Engineer: Which surface of the target does this nanobody cover?

Analyst: The target is an N-acetyltransferase domain-containing protein from Aeromicrobium. The binder covers a strand edge, a glycine-rich loop leading into a helix, and aromatic side chains on another helix. Every structure and binding verdict here is computed, not measured.

Engineer: The target sequence is: MAEIVTDRPADRRFELHVDGVLAGYVDYRVSGSEYALPHTRVLDQFGGRGLGTVLVVGALEQIAEQGGQVLPYCSFVPWVMRDRPDLAALVPEARRAEFGL

The starting binder is: QVQLVESGGGLVQAGGSLRLSCAASGSLSGLDSVGWYRQAPGKQRDFLAVIFDFGDTYYADSVKGRFTISRDNAKNTAYLQMNSLKVEDTAVYYCAATDERNFNREYWGQGTQVTVSS

In silico complex, binder last:
């Protein structure tokens, strides 16, 4: 089963596809190298399988590869980051407390 | 304004099970996350579990494998199934929810007492 996270700049979101079927997305707004992440969605038929975490980890890893920073306004992303301190480091140090990190 | 009311607490023997309920006065489906916390006398409130509207969950290590969080949007209710209860689980249990559309506003219930006897 192929779980692939792909950046879709034209749609300003990262998408998760499972065997070629769209399973969810993380919306973003980027300024320079700073990504604001206001919303995470997993489609109903894919819920309850941990795919939100797969999506968010994949998106954050791609931002990290680009040397980017993250402002996780979405309520879900900070929970993923609490399990992954290496990804929480993408949040500017001065802003981490604002997101409970 | 959303109100949350916990129920299902009580006295149970160690090794037993309880299911807590968290009923919402508004639509539970409009809340991004629902979580359970507990507080024993003289201690800080501890996180236990959270479930998101798309069903992903996170658990504190102390309850992983023993507690299961779920939500039923049709009944506007979230649940905490607690198995293999220990005396150390004795506490007031609270549910809380987050509304992302309202700047991640938090709503808290009043709490329900769970007492585990040896």
């Amino acid at each position: 089963m192929a779980e692939i996270v792909t950046d879709r700049p034209a749609d300003r979101r990262f998408e998760l596809h499972v065997d070629g079927v769209l399973a969810g997305y993380v919306d973003y707004r980027v300024s320079g190298s700073e990504y604001a992440l206001p919303h995470t969605r997993v489609l109903d038929q894919f819920g309850g399988r941990g795919l939100g975490t797969v999506l968010v980890v994949g998106a954050l890893e791609q931002i990290a590869e680009q040397g980017g920073q993250v402002l996780p306004y979405c309520s879900f992303v900070p929970w993923v980051m609490r399990d992954r301190p290496d990804l929480a480091a993408l949040v500017p140090e001065a802003r981490r407390a604002e997101f409970g990190l | 304004q959303v109100q949350l009311v916990e129920s299902g607490g009580g006295l149970v023997q160690a090794g037993g099970s309880l299911r807590l309920s968290c009923a919402a006065s508004g639509s539970l489906s409009g809340l991004d996350s629902v979580g359970w916390y507990r507080q024993a006398p003289g201690k800080q409130r501890d996180f236990l579990a959270v479930i998101f509207d798309f069903g992903d969950t996170y658990y504190a290590d102390s309850v992983k494998g023993r507690f299961t969080i779920s939500r039923d949007n049709a009944k506007n209710t979230a649940y905490l199934q607690m198995n293999s209860l220990k005396v150390e689980d004795t506490a007031v249990y609270y549910c809380a929810a987050t509304d992302e559309r309202n700047f991640n506003r938090e709503y808290w219930g009043q709490g329900t007492q769970v007492t585990v006897s040896s």

Analyst: Numbering runs sequentially along each chain, not by an antibody scheme. The binder's CDR2 makes most of the contacts, helped by CDR3 and framework Phe47, which rests on target Trp79.

Engineer: The first design mutates the binder's phenylalanine 52 to isoleucine, aspartate 56 to methionine and glutamate 100 to aspartate. Phe52 packs against target Phe76 and Trp79, Asp56 hydrogen-bonds to the target backbone at Gly50, Gly52 and Thr53, and Glu100 bonds to target His39. Is binding preserved?

Analyst: No, predicted binding is reduced. No reliable pose emerges, and the three mutations can't be separated.

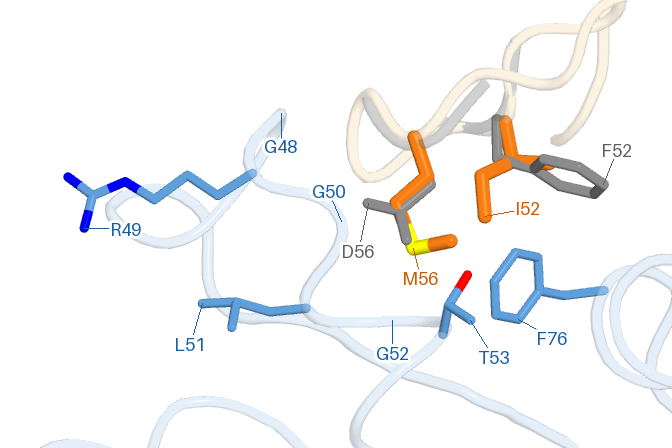
Methionine 56 and isoleucine 52 overlaid on the earlier pose near Gly50, Thr53 and Phe76, with old side chains gray, new ones orange and target residues blue. In every panel, a dashed line is a polar contact in that particular model; some don't hold up in repeat predictions, and the text doesn't count them.

Engineer: Back on the starting binder, Gly55 in CDR2 grazes target Gly48. Does glycine 55 to isoleucine make a weaker binder?

Analyst: Yes, weaker in the prediction, with placement uncertain. A side chain that branches next to the backbone may fit this loop poorly.

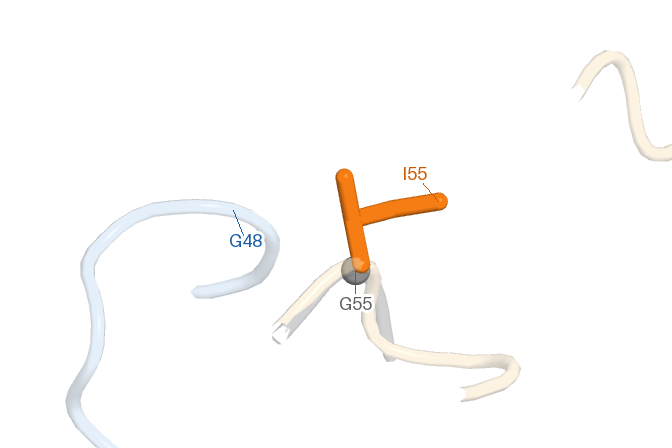
Isoleucine 55 with target Gly48.

Engineer: Binder Phe54 lies against target Thr40, Val42 and Phe76, and its backbone bonds to Gly48. Phenylalanine 54 to tyrosine, with the backbone-binding aspartate 56 to asparagine: gain, loss, or wash?

Analyst: A large predicted loss, with no convincing pose. Burying a hydroxyl or removing the charge could each be costly.

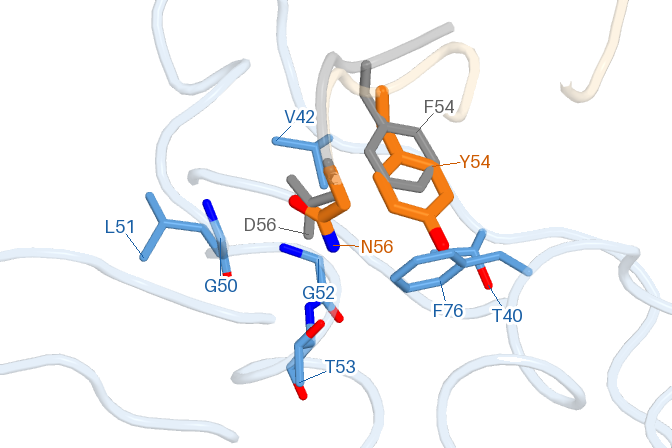
Tyrosine 54 and asparagine 56 overlaid on the earlier pose near target Val42, Thr53 and Phe76.

Engineer: Val50 in CDR2 touches target Trp79. After valine 50 to leucine, does the binder hold on more or less avidly?

Analyst: Apparently neither; predicted binding looks unchanged. Leucine still meets Trp79, and binder Glu100 picks up target Cys74, but Asp56 and Tyr58 lose hydrogen bonds. These may offset each other, and the starting binder remains the running best.

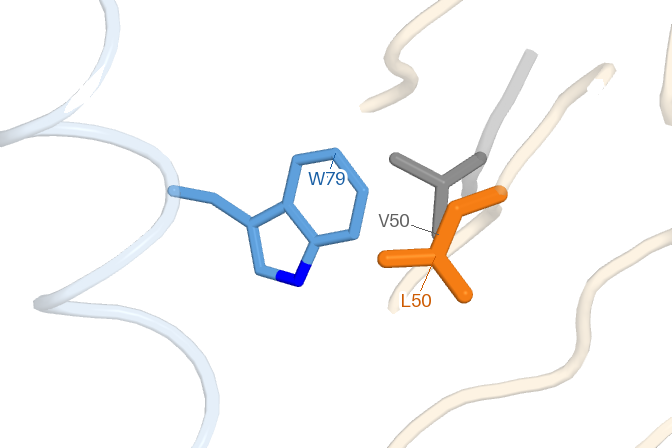
Leucine 50 with target Trp79.

Engineer: Both the binder's Phe52 and Phe54 contact target Phe76. Is phenylalanine 52 to tryptophan, with phenylalanine 54 to tyrosine, neutral?

Analyst: No, it's predicted to be very detrimental, and the pose is unresolved. Larger side chains may crowd the patch, though neither is tested alone.

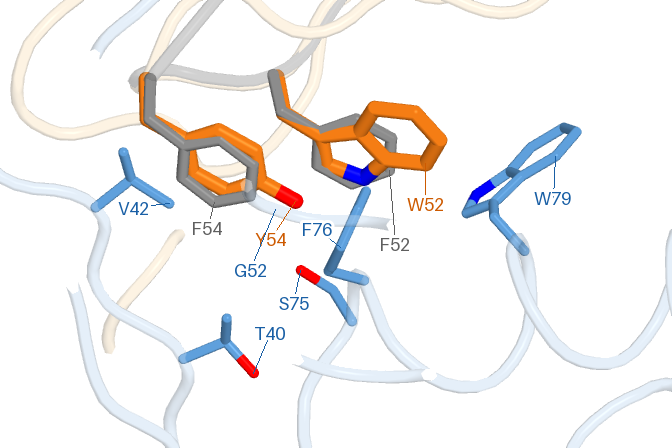
Tryptophan 52 and tyrosine 54 overlaid on the earlier pose near target Val42, Phe76 and Trp79.

Engineer: Would phenylalanine 52 to leucine alone, replacing the ring against target Phe76 and Trp79, bind weaker than the running best, or stronger?

Analyst: Much weaker, the prediction suggests, with no dependable pose. Leucine is still hydrophobic, so the size and flat shape of phenylalanine probably matter.

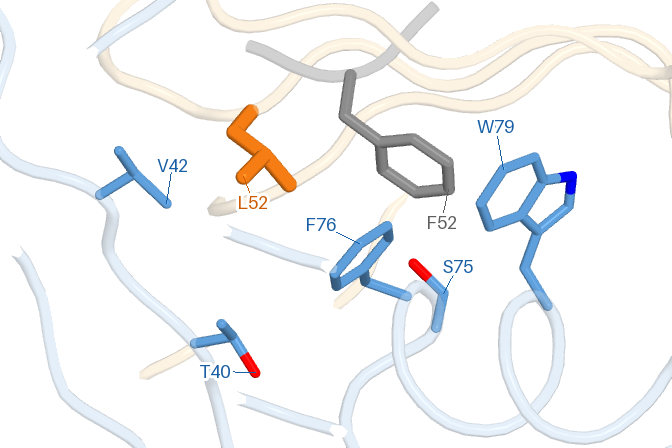
Leucine 52 with target Ser75, Phe76 and Trp79.

Engineer: Binder Asp56 bonds to the backbone where the target's glycine-rich loop becomes a helix. Is binding preserved with aspartate 56 to threonine?

Analyst: No, predicted binding is sharply reduced, and placement is unclear. A helix's first turn exposes backbone NH groups, which a carboxylate likely satisfies better than a short, neutral side chain.

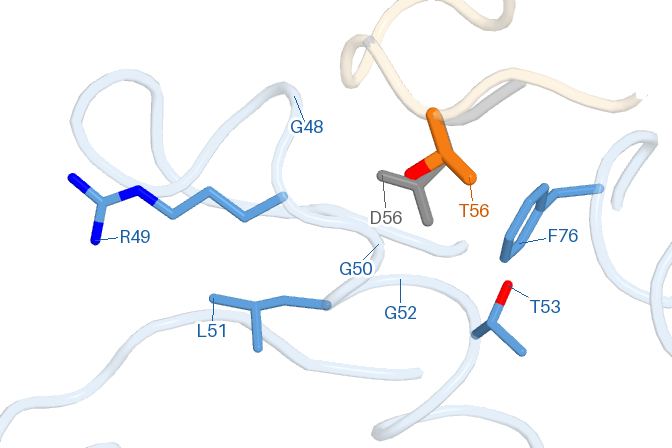
Threonine 56 overlaid on the earlier pose near target Gly50, Gly52 and Thr53.

Engineer: Next come aspartate 56 to proline, tyrosine 58 to leucine and glutamate 100 to glutamine. Asp56 holds that helix start and Glu100 holds target His39. Tyr58 bonds to target Thr53 and covers Phe76, Trp79, Val80 and Asp83. Is this a weaker binder?

Analyst: Yes, weaker as modelled, without a trustworthy pose. Two carboxylates and a ring go at once, so the cause is unclear.

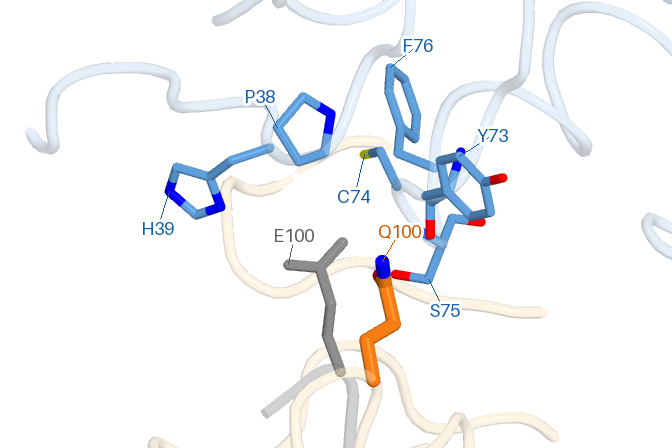
Glutamine 100 overlaid on the earlier pose near target His39, Cys74 and Ser75.

Engineer: Now aspartate 56 to glutamate, at the same helix start, plus phenylalanine 103 to tyrosine, a CDR3 position with no steady contact. Gain, loss, or wash?

Analyst: A predicted gain, and the new running best. Glu56 bonds to the target backbone at Leu51, Gly52 and Thr53, and to Thr53's side chain. Tyr103 only brushes target Tyr73, while binder Tyr58 gives up Thr53, Val80 and Asp83. The longer carboxylate may cap the helix better, but the two mutations share the credit.

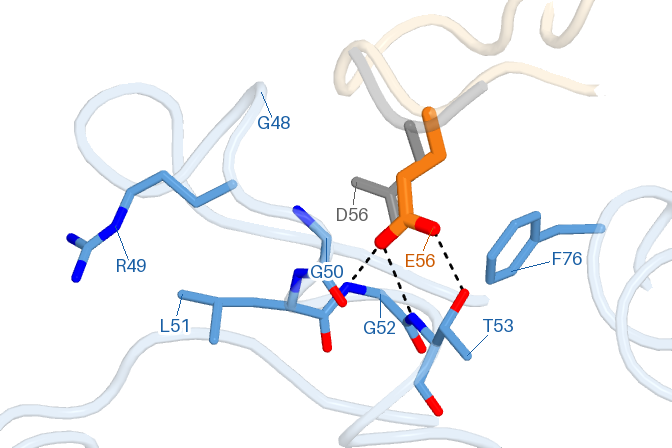
Glutamate 56 with target Leu51, Gly52 and Thr53.

Engineer: In that design, Phe52 contacts target Ser75, Phe76 and Trp79, and Glu56 caps the helix. After phenylalanine 52 to methionine and glutamate 56 to threonine, does it bind more or less avidly?

Analyst: Less avidly, the model suggests, and in a different pose. Met52 meets target Tyr73 and Phe99, while Thr56 meets Tyr73 and bonds to Glu98's backbone. Losing both ring and carboxylate probably releases the original site.

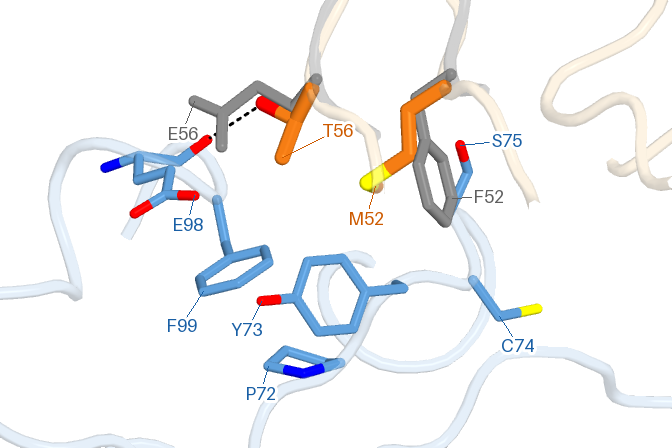
Methionine 52 and threonine 56 near target Tyr73, Glu98 and Phe99, with the old binder overlaid on the new pose.

Engineer: Asn104 in CDR3 hydrogen-bonds to the backbone of target Tyr73. Is asparagine 104 to proline neutral?

Analyst: No, it's computed to be highly detrimental, with no settled pose. Proline can't donate that bond and restricts the backbone, which may distort CDR3.

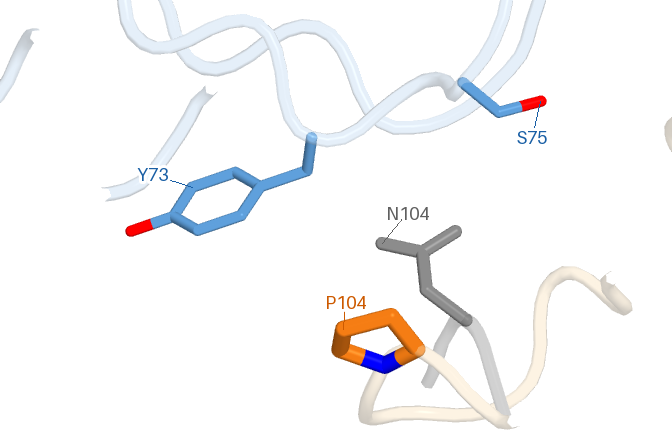
Proline 104 overlaid on the earlier pose near target Tyr73 and Ser75.

Engineer: Binder Tyr58 now rests on target Phe76 and Trp79. Would tyrosine 58 to glutamine bind weaker than the running best, or stronger?

Analyst: Weaker, according to the prediction. Gln58 touches Trp79 and bonds to its backbone but misses Phe76, and binder Phe52 loses target Ser75. The new bond apparently doesn't repay the lost aromatic packing.

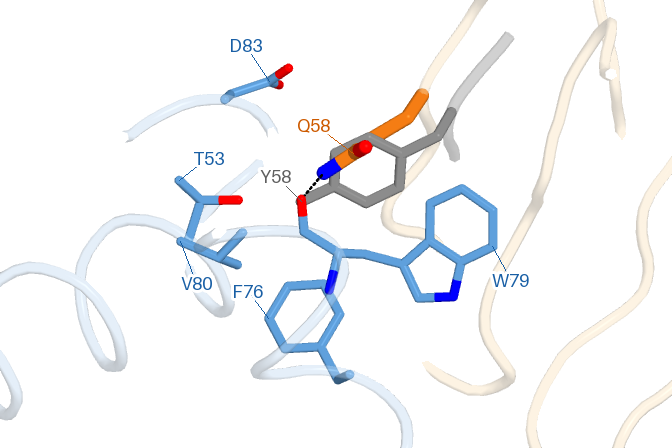
Glutamine 58 with target Phe76 and Trp79.

Engineer: Take phenylalanine 52 to leucine, glycine 55 to serine and tyrosine 58 to methionine. Both rings lie on target Phe76 and Trp79, and the glycine skims Gly48. Is binding preserved?

Analyst: No, predicted binding is greatly reduced, and the pose is uncertain. Leucine 52 is damaging alone in the starting binder, so it may be enough to explain this.

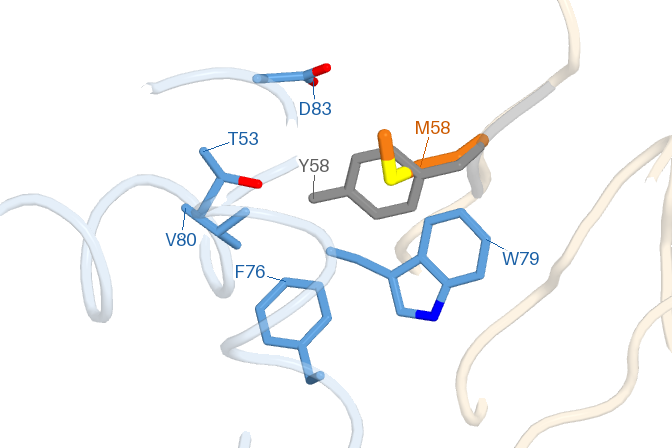
Methionine 58 overlaid on the earlier pose near target Phe76 and Trp79.

Engineer: I wonder whether tyrosine 58 to asparagine, replacing the ring on target Phe76 and Trp79, makes a weaker binder.

Analyst: Yes, a weaker one is predicted. Asn58 reaches only Trp79, although binder Glu100 gains a bond to target Ser75. As with glutamine, an amide seems unable to cover both rings.

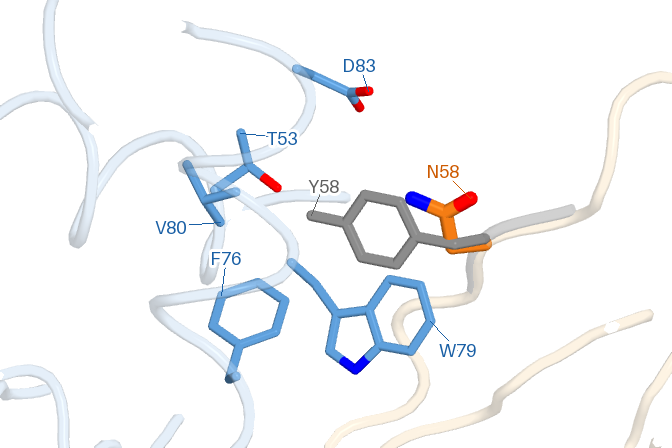
Asparagine 58 with target Phe76 and Trp79.

Engineer: The binder's Val50 and Phe52 both press on target Trp79. Valine 50 to leucine with phenylalanine 52 to valine: gain, loss, or wash?

Analyst: A heavy predicted loss, with no credible pose. Leucine 50 alone is neutral in the starting binder, so the missing ring is the likelier cause.

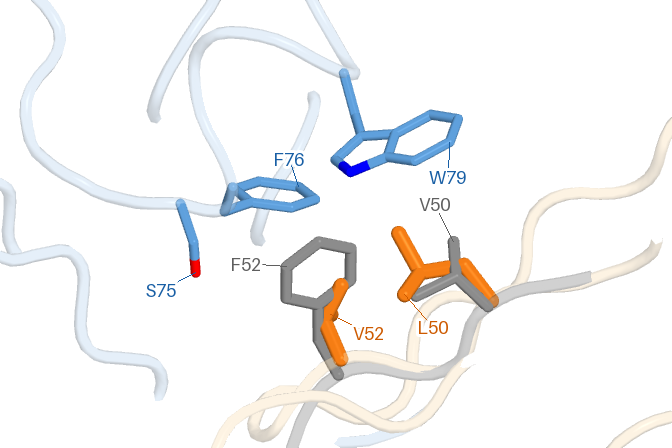
Leucine 50 and valine 52 overlaid on the earlier pose near target Ser75, Phe76 and Trp79.

Engineer: Binder Gly55 still only skims target Gly48. After glycine 55 to tyrosine, is binding more or less avid?

Analyst: Far more avid, the model suggests, making this the running best. Tyr55 packs against target Gly47. Glycine leaves its backbone exposed, and a flat ring can probably lie along it in a way branched isoleucine can't.

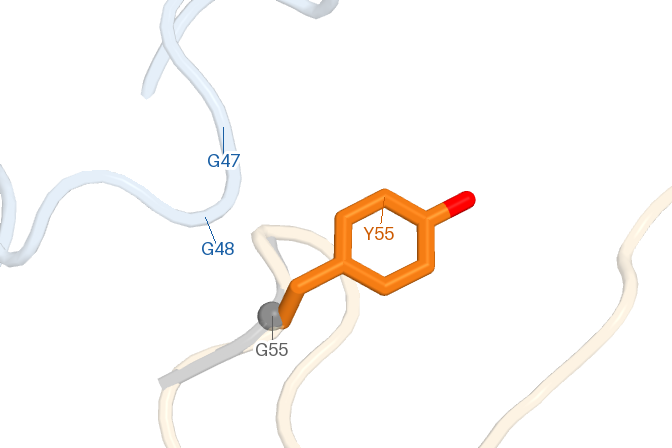
Tyrosine 55 with target Gly47 and Gly48.

Engineer: Add aspartate 32 to tyrosine, valine 50 to isoleucine and arginine 101 to alanine. Asp32 in CDR1 grazes target His39 and Ser75, Val50 touches Trp79, and Arg101 has no steady partner. Is the set neutral?

Analyst: No, it's predicted to be beneficial, and it is kept. Tyr32 packs on target His39 and bonds to Thr40's backbone, Ile50 stays on Trp79, and Ala101 makes no steady contact. Binder Phe54 loses Thr40, and the bonds from Glu100 and Asn104 disappear. Tyr32's hold on the strand may outweigh those losses, but no design isolates it.

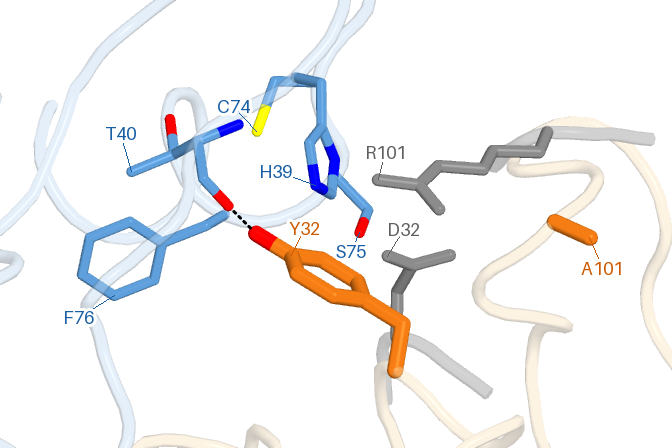
Tyrosine 32 and alanine 101 near target His39, Thr40 and Ser75.

Engineer: Which design is best overall?

Analyst: That last one, predicted to bind far better than the start, with a confidently modelled interface. It carries Tyr32, Ile50, Tyr55, Glu56, Ala101 and Tyr103: QVQLVESGGGLVQAGGSLRLSCAASGSLSGLYSVGWYRQAPGKQRDFLAIIFDFYETYYADSVKGRFTISRDNAKNTAYLQMNSLKVEDTAVYYCAATDEANYNREYWGQGTQVTVSS

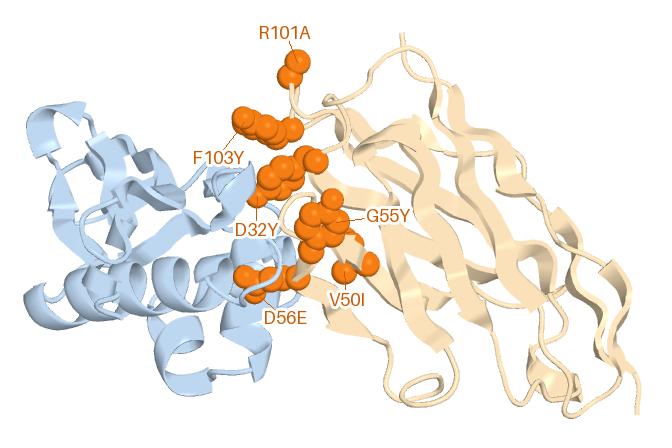
The final complex, with the target pale blue, the binder pale orange and side chains that differ from the start as orange spheres.

Engineer: So what does this target want?

Analyst: The predictions favor aromatic cover for target Phe76 and Trp79, from binder Phe52 and Tyr58, supported by Phe47, Phe54 and an aliphatic residue at 50. They favor a carboxylate at binder position 56 for the helix start, and tyrosine at 55 against the glycine-rich loop. The best design also sets Tyr32 and Tyr103 against target His39, though their separate contributions are unknown.

They disfavor replacing binder Phe52, and putting amides at 58, threonine at 56, isoleucine at 55 or proline at 104. Tyrosine at 54 is also suspect, though it appears only alongside other mutations.